Antibody Fv design against a Thalassospira cyclic-phosphate processing receiver domain

Target sequence: MTYSLFIDDERFPVDDKAIIVRSVEAAIAYVRENGAPRHVSFDNDLGPGKREGWEFARWLVEYDLDLRRLPEDFTFSVHSQNCVRGPYIEGTLNRYLCDRQSDFTD

Starting Fv: VH: QVQLQQPGAELVKPGASVKVSCKASGYTFTESALYWVKQRPGQGLEWIGRIEPKDNEKNYNQKFKGKATLTVDKSSSTAYMQLSSLTSEDSAVYYCAITFSDAFEKKIYWGQGTSVTVSS VL: DIVMTQSQKFMSTSVGDRVSVTCKASQNILFSLAWYQQKPGQSPKALIYSASIRFSGVPDRFTGSGSGTDFTLTISNVQSEDLAEYFCQQRFMVPYTFGAGTKLELK

The two are predicted to dock like this:
């Protein structure tokens, strides 16, 4: 089943069909139960003392490195206003997805 | 718990082939990709390739394309690595390994290794 | 292929000391580095993944650090059972290459 994931502790996605998760743990549990999303929209700051969206981005890279479950047309967006971690999420995923495609083009 | 059983040793002649088994137990075989590692004394560890039992997807180290062939038998939860056209350079210990992760931790399990000896 | 360099093949230490094993990648691998311990006649044992996260059951005296290209495994309060060979592995890009290893020896 194809779905989009929106990770944010408060806000709602523009896409009313996106699956909303309110924590990193909930995001991970959802992906493990339902398979890889086609799209993820990241917030970083998910509440005081909570794991942050960049930690989920790193988990998602490890998940795909282990199992290669992300679809080839996987995309992401970052809706965080965190000026340090927002760019970190973008840089991490952009670098990974770029190199992942070169692994598939023999 | 999770176990990867490999034969302890294989003695083979140059030019022949050998098929090393890795029997998995203690988890759902299709949940994890399985990979193989070569270790020669004094030369460290070399990653050979991986295979996903679910859909038979494979990735090989270019160095081992044509040398190693990875297969699985889902009904017996067993992975195989066939090494062809054996030479003394293929004498090594070969490990199978798997990785698990969840929201809280990751685990890697290794087989005990199979010592392949290529001699006249 | 990404080359993983462990510049010291041997390191001498004493029980109770603090020792650091280094690993350098030939290109940016983000955080996708694992550390392994291997004793003679045994299969490798995983210690650290994602550069800094310990596997379950690994003592807290083992810490990993670094990102990008420069990585370190630090063993504080070295114990006699820590005398082994240590390998890094990048898991960023196929083939998932290993460093050549660093043997930790007792003085």

The site is largely helical, with acidic Glu62, Asp66 and Asp99, basic Arg58 and Arg95, and hydrophobic Ile28, Trp59 and Val61. Loops add Arg51, Arg68 and Arg69. Binder residues carry H: (heavy) or L: (light), target residues have no prefix, and numbering is sequential along each chain. All structures and binding outcomes here come from computation, not measurement. Each candidate is built on the incumbent, the best design so far.

Candidate 1. H:Glu31Phe, H:Glu57Arg and L:Met93Lys replace residues that only graze Leu67, Phe104 and Asp99, respectively. The set is worth a look, because it improves predicted binding, and it becomes the incumbent. H:Arg57 packs on Arg68, while the other two stay peripheral and H:Glu52 loses its salt bridge to Arg69. The added packing may help, but no replacement is isolated.

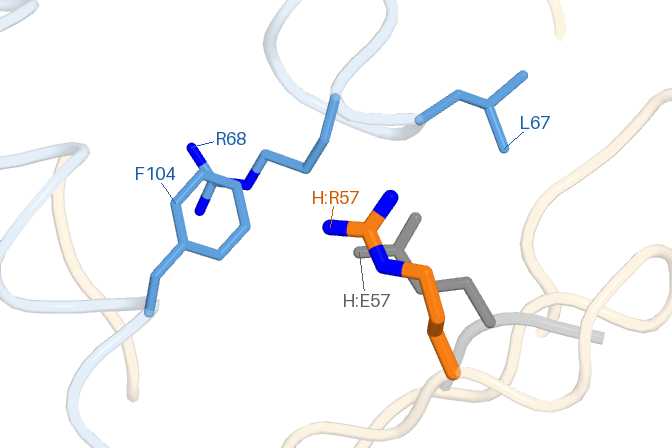
H:Glu57Arg beside Leu67, Arg68 and Phe104, with the old side chain gray, the new one orange and target residues blue. Here and below, any dashes link polar atoms that lie close in one sampled model; the text follows the consensus of the predictions, so the two can differ.

Candidate 2. H:Arg50Glu, L:Asn28Gly and L:Phe92Thr alter residues that respectively hydrogen-bond to the Asp66 backbone, hydrogen-bond to Arg95, and pack on Arg95 and Asp99. In simulations, this variant is predicted to bind far less favorably than the incumbent. No reliable pose emerges. Although glutamate would remove a like-charge pairing with Arg68, the lost arginine bond and aromatic packing may matter more.

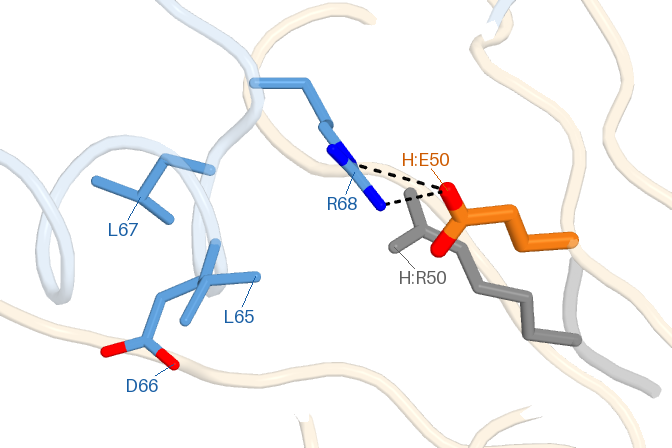
H:Arg50Glu with Leu65, Asp66, Leu67 and Arg68.

Candidate 3. H:Ala103His enlarges a residue that brushes Arg32 and Trp59. Predicted binding holds, and the incumbent stays. The histidine's backbone bonds to Arg32 and L:Phe92 reaches Tyr96, but packing on Arg68 and Glu62 is lost elsewhere, so the changes may cancel.

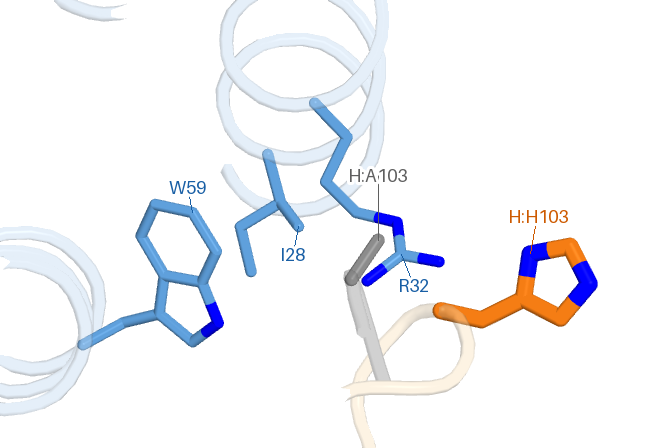
H:Ala103His with Ile28, Arg32 and Trp59.

Candidate 4. Here L:Asn28Trp, L:Ser50Lys and L:Val94His are examined. The asparagine bonds to Arg95, the serine bonds to Arg58 and Glu62, and the valine rests on Asp103. Predicted binding is greatly diminished, and the set is dropped. The model cannot place the Fv with confidence. Lysine may be too long for the serine's niche and repelled by Arg58, though all three side chains add bulk.

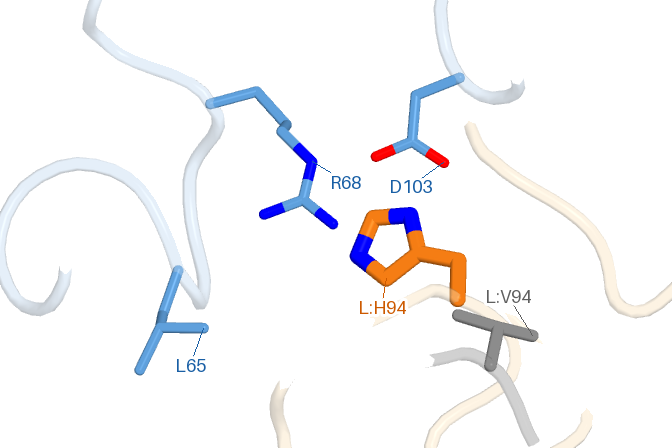
L:Val94His with Leu65, Arg68 and Asp103.

Candidate 5. H:Thr99Asn, H:Ser101Thr and L:Leu30Asn change residues that pack on Asp66, graze Arg69 and pack on Arg95, respectively. The combination sharply impairs predicted binding and is not kept. With no trustworthy pose the cause is uncertain, but asparagine plausibly packs less well than the threonine and leucine it replaces.

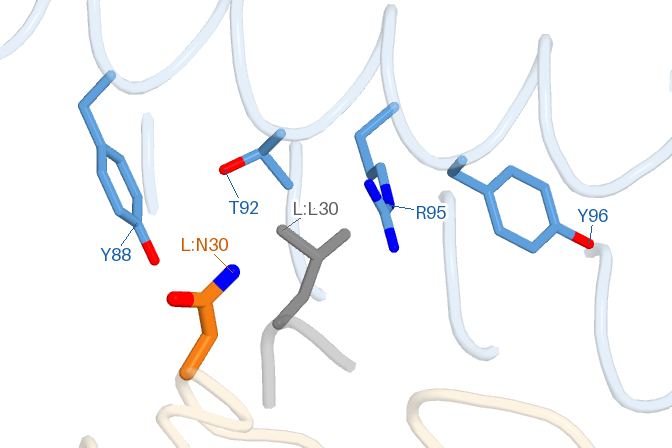
L:Leu30Asn with Tyr88, Thr92, Arg95 and Tyr96.

Candidate 6. L:Phe31Leu, L:Arg91Ala and L:Lys93Glu replace a ring lying on Arg58, Val61 and Thr92, a salt-bridge partner of Asp66, and a lysine skimming Ser102 and Asp103. The variant is computed to bind much less favorably than the incumbent, which stays. Its placement is unresolved. Losing aromatic surface and positive charge together probably suits this acidic face poorly.

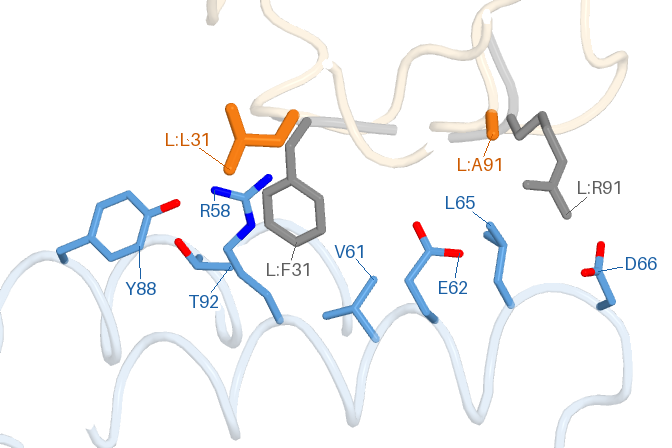
L:Phe31Leu and L:Arg91Ala laid onto the earlier pose, near Arg58, Val61, Asp66 and Thr92.

Candidate 7. H:Ala103Gly removes the methyl group of a residue lightly touching Arg32 and Trp59. Predicted binding improves, making this the incumbent. The glycine backbone hydrogen-bonds to Trp59, and H:Glu52 and H:Asp55 form salt bridges with Arg69, although some light-chain packing on Glu62 goes. Glycine's flexibility probably lets the loop settle against Trp59.

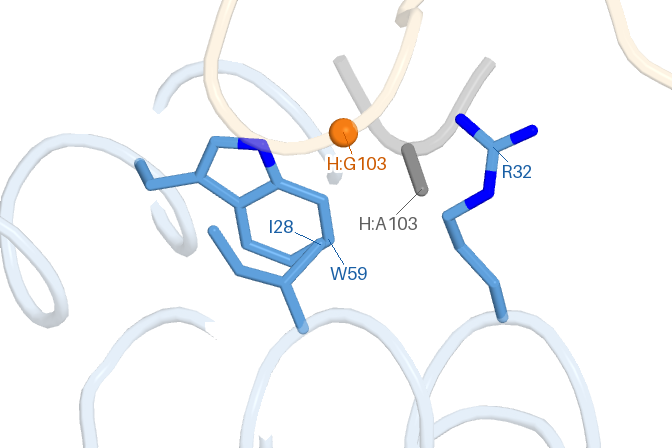
H:Ala103Gly with Ile28, Arg32 and Trp59.

Candidate 8. Here L:Val94Leu is examined, at a position barely reaching Arg68. Predicted binding is essentially unaffected, so valine stays. Leucine's backbone bonds to Gln101, but its larger side chain finds no new packing, which suggests it adds little at this edge.

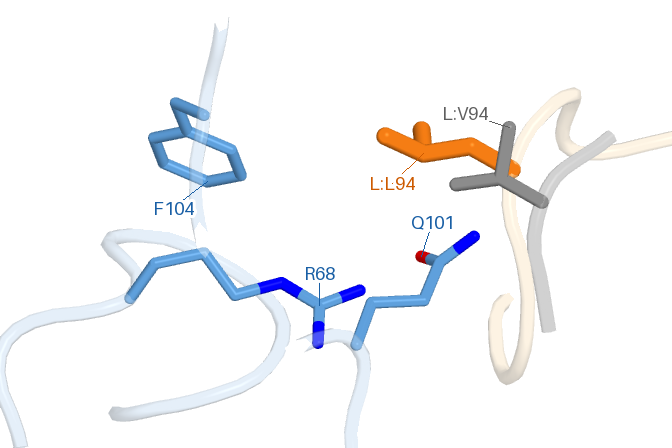
L:Val94Leu with Arg68, Gln101 and Phe104.

Candidate 9. H:Glu52His, L:Leu30Ile and L:Ser52Tyr replace a salt-bridge partner of Arg69, a leucine on Arg95 and Tyr96, and a serine grazing Arg58. The set impairs predicted binding and is discarded. Histidine packs on Leu67, isoleucine keeps leucine's contacts, and tyrosine packs on Arg58. The heavy-chain salt bridges to Arg69 disappear, and the new contacts may not compensate.

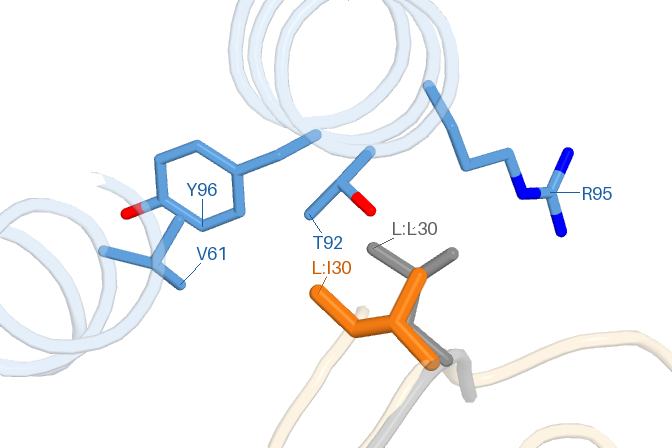
L:Leu30Ile with Val61, Thr92, Arg95 and Tyr96.

Candidate 10. H:Thr99Asp, H:Gly103Asp and L:Phe92Ile alter residues that pack on Asp66, bond to Trp59, and pack on Arg95 and Asp99, respectively. In simulations, the variant is predicted to bind far less favorably, so the incumbent remains. No dependable complex is obtained. New carboxylates near Asp66 and Glu62 are likely to be repelled, and an aromatic contact is removed as well.

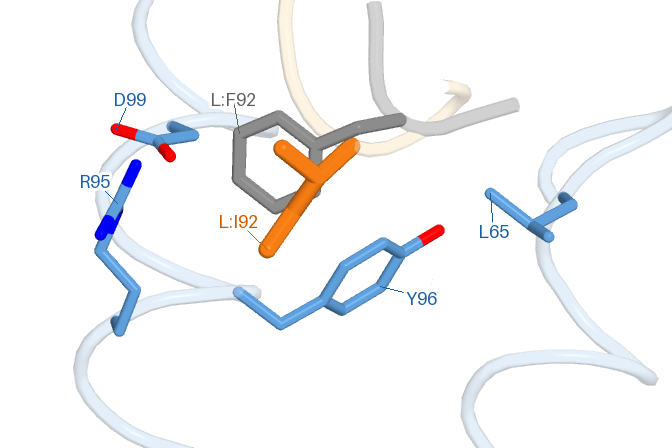
L:Phe92Ile with Leu65, Arg95, Tyr96 and Asp99.

Candidate 11. H:Asp102Trp, L:Leu30Asp and L:Lys93Gln change an aspartate brushing Arg32, the leucine on Arg95 and Tyr96, and a lysine with no steady contact. Predicted binding worsens greatly, and none is retained. The pose shifts: L:Asp30 bonds to Tyr88, H:Glu52 switches from Arg69 to Arg68, and the tryptophan and glutamine make only glancing contact. Losing the leucine's hydrophobic packing may unseat the light chain.

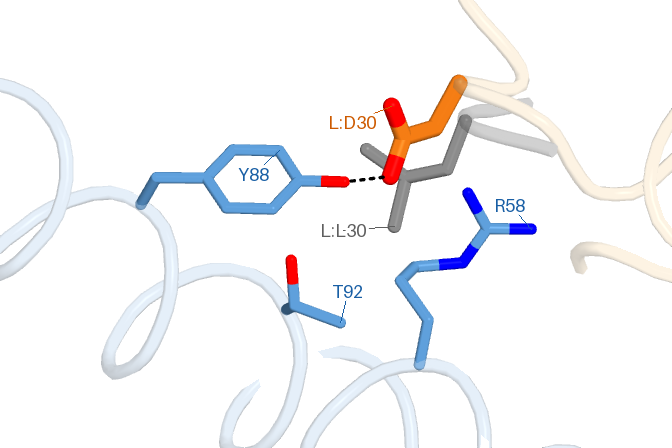
L:Leu30Asp with Arg58, Tyr88 and Thr92, the old binder laid onto the new pose.

Candidate 12. Here H:Gly103Pro is examined, where the glycine backbone bonds to Trp59. Predicted binding is diminished, so glycine stays. Proline packs on Trp59 and Glu62, but the hydrogen bond goes and H:Phe104 leaves Val24 and Glu55. The rigid ring, which has no backbone NH, probably distorts the loop.

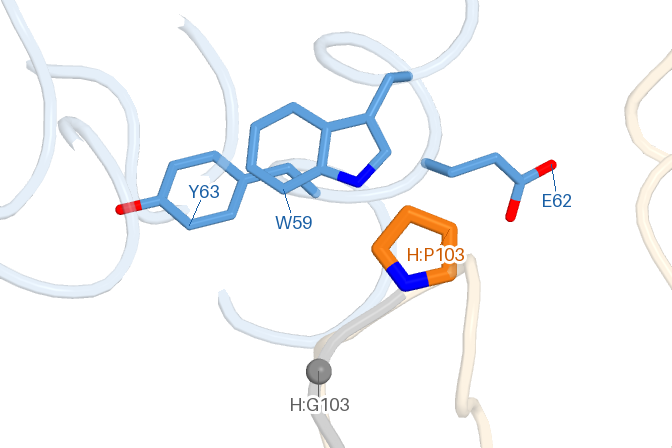
H:Gly103Pro with Trp59, Glu62 and Tyr63, the old binder laid onto the new pose.

Candidate 13. H:Glu52Leu, H:Ser101Trp and L:Ser52Asp replace residues that form a salt bridge with Arg69, bond through the backbone to Arg32, and graze Arg58, respectively. The set improves predicted binding and becomes the incumbent. Tryptophan keeps the Arg32 bond, packs on Trp59, Glu62 and Tyr63, and hydrogen-bonds to Asp66. Leucine packs on Leu67 and Arg68, and aspartate pairs with Arg58. The Arg69 salt bridges vanish as in candidate 9, so they appear dispensable when enough is gained elsewhere.

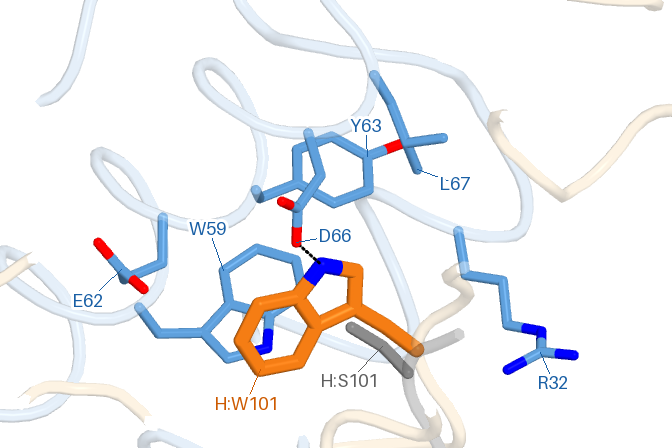
H:Ser101Trp with Arg32, Trp59, Glu62, Tyr63 and Asp66.

Candidate 14. H:Phe104Tyr, H:Glu105Tyr, H:Lys106Arg and L:Phe92Tyr come together. H:Phe104 packs on Val24, Ile28, Arg51, Glu55 and Trp59, H:Glu105 has no steady partner, H:Lys106 pairs with Glu62 and Asp66, and L:Phe92 rests on Asp99. The variant is predicted to bind more favorably than the incumbent and succeeds it. H:Tyr104 keeps its packing except on Val24, H:Tyr105 bonds to Arg51, and H:Arg106 holds Asp66 while L:Arg91 picks up Glu62. L:Tyr92 packs on Tyr96 and Asp99 and bonds to the latter. Adding hydrogen bonds while retaining ring packing is a plausible shared benefit.

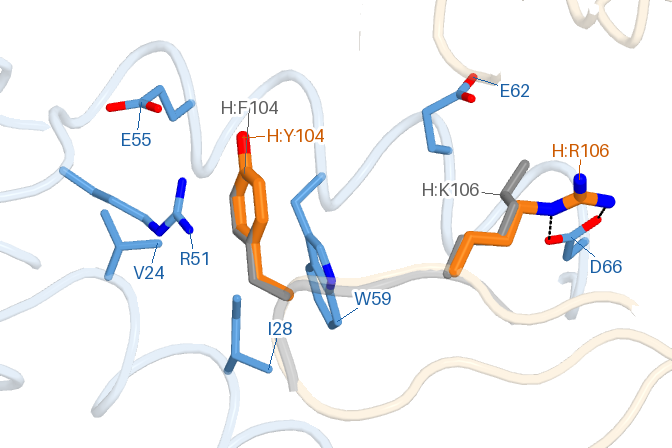
H:Phe104Tyr and H:Lys106Arg with Ile28, Arg51, Glu55, Trp59, Glu62 and Asp66.

Candidate 15. H:Thr99Tyr enlarges a residue packed on Asp66. Predicted binding worsens, and threonine stays. Tyrosine scarcely reaches Asp66, and H:Arg50, H:Leu52 and H:Arg57 all lose their packing on Arg68. The ring seems not to fit the threonine's place, disturbing the neighbouring loop.

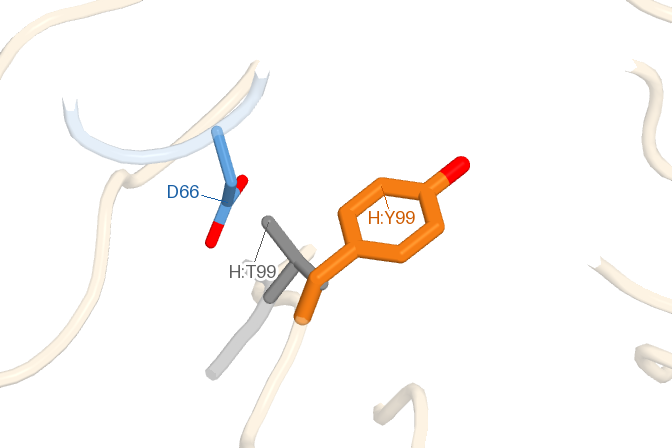
H:Thr99Tyr with Asp66.

The best design is candidate 14, which includes the replacements from candidates 1, 7 and 13. It has a confidently modelled interface and is predicted to bind far better than the start.

Final Fv: VH: QVQLQQPGAELVKPGASVKVSCKASGYTFTFSALYWVKQRPGQGLEWIGRILPKDNRKNYNQKFKGKATLTVDKSSSTAYMQLSSLTSEDSAVYYCAITFWDGYYRKIYWGQGTSVTVSS VL: DIVMTQSQKFMSTSVGDRVSVTCKASQNILFSLAWYQQKPGQSPKALIYSADIRFSGVPDRFTGSGSGTDFTLTISNVQSEDLAEYFCQQRYKVPYTFGAGTKLELK

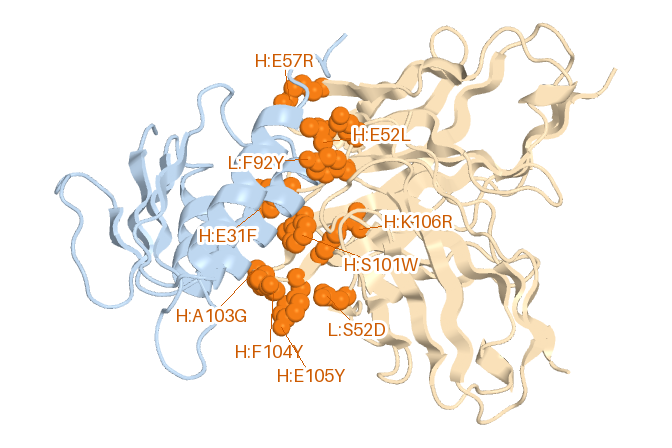
The final complex, with the target pale blue, the binder pale orange and the side chains that differ from the start as orange spheres.

The predictions favor meeting Glu62 and Asp66 with positive charge and hydrogen-bond donors, supplied by L:Arg91, H:Arg106 and L:Ser50. Around Trp59 they favor aromatic H:Trp101 and H:Tyr104, with flexible H:Gly103 between them, and H:Tyr105 reaching Arg51. Compact H:Thr99 suits Asp66, while H:Arg50, H:Leu52 and H:Arg57 pack around Arg68 despite the like charges. On the light chain, the favored arrangement has L:Phe31 on Val61, hydrophobic L:Leu30 on Arg95, L:Asp52 opposite Arg58, and L:Tyr92 and L:Lys93 at Asp99.

The clearest things to avoid are proline at H:103 and tyrosine at H:99, each predicted to be unfavorable alone. Combined replacements also argue, less specifically, against acids facing the acidic patch, polar residues at L:30, a long basic residue at L:50, and loss of the rings at L:31 and L:92.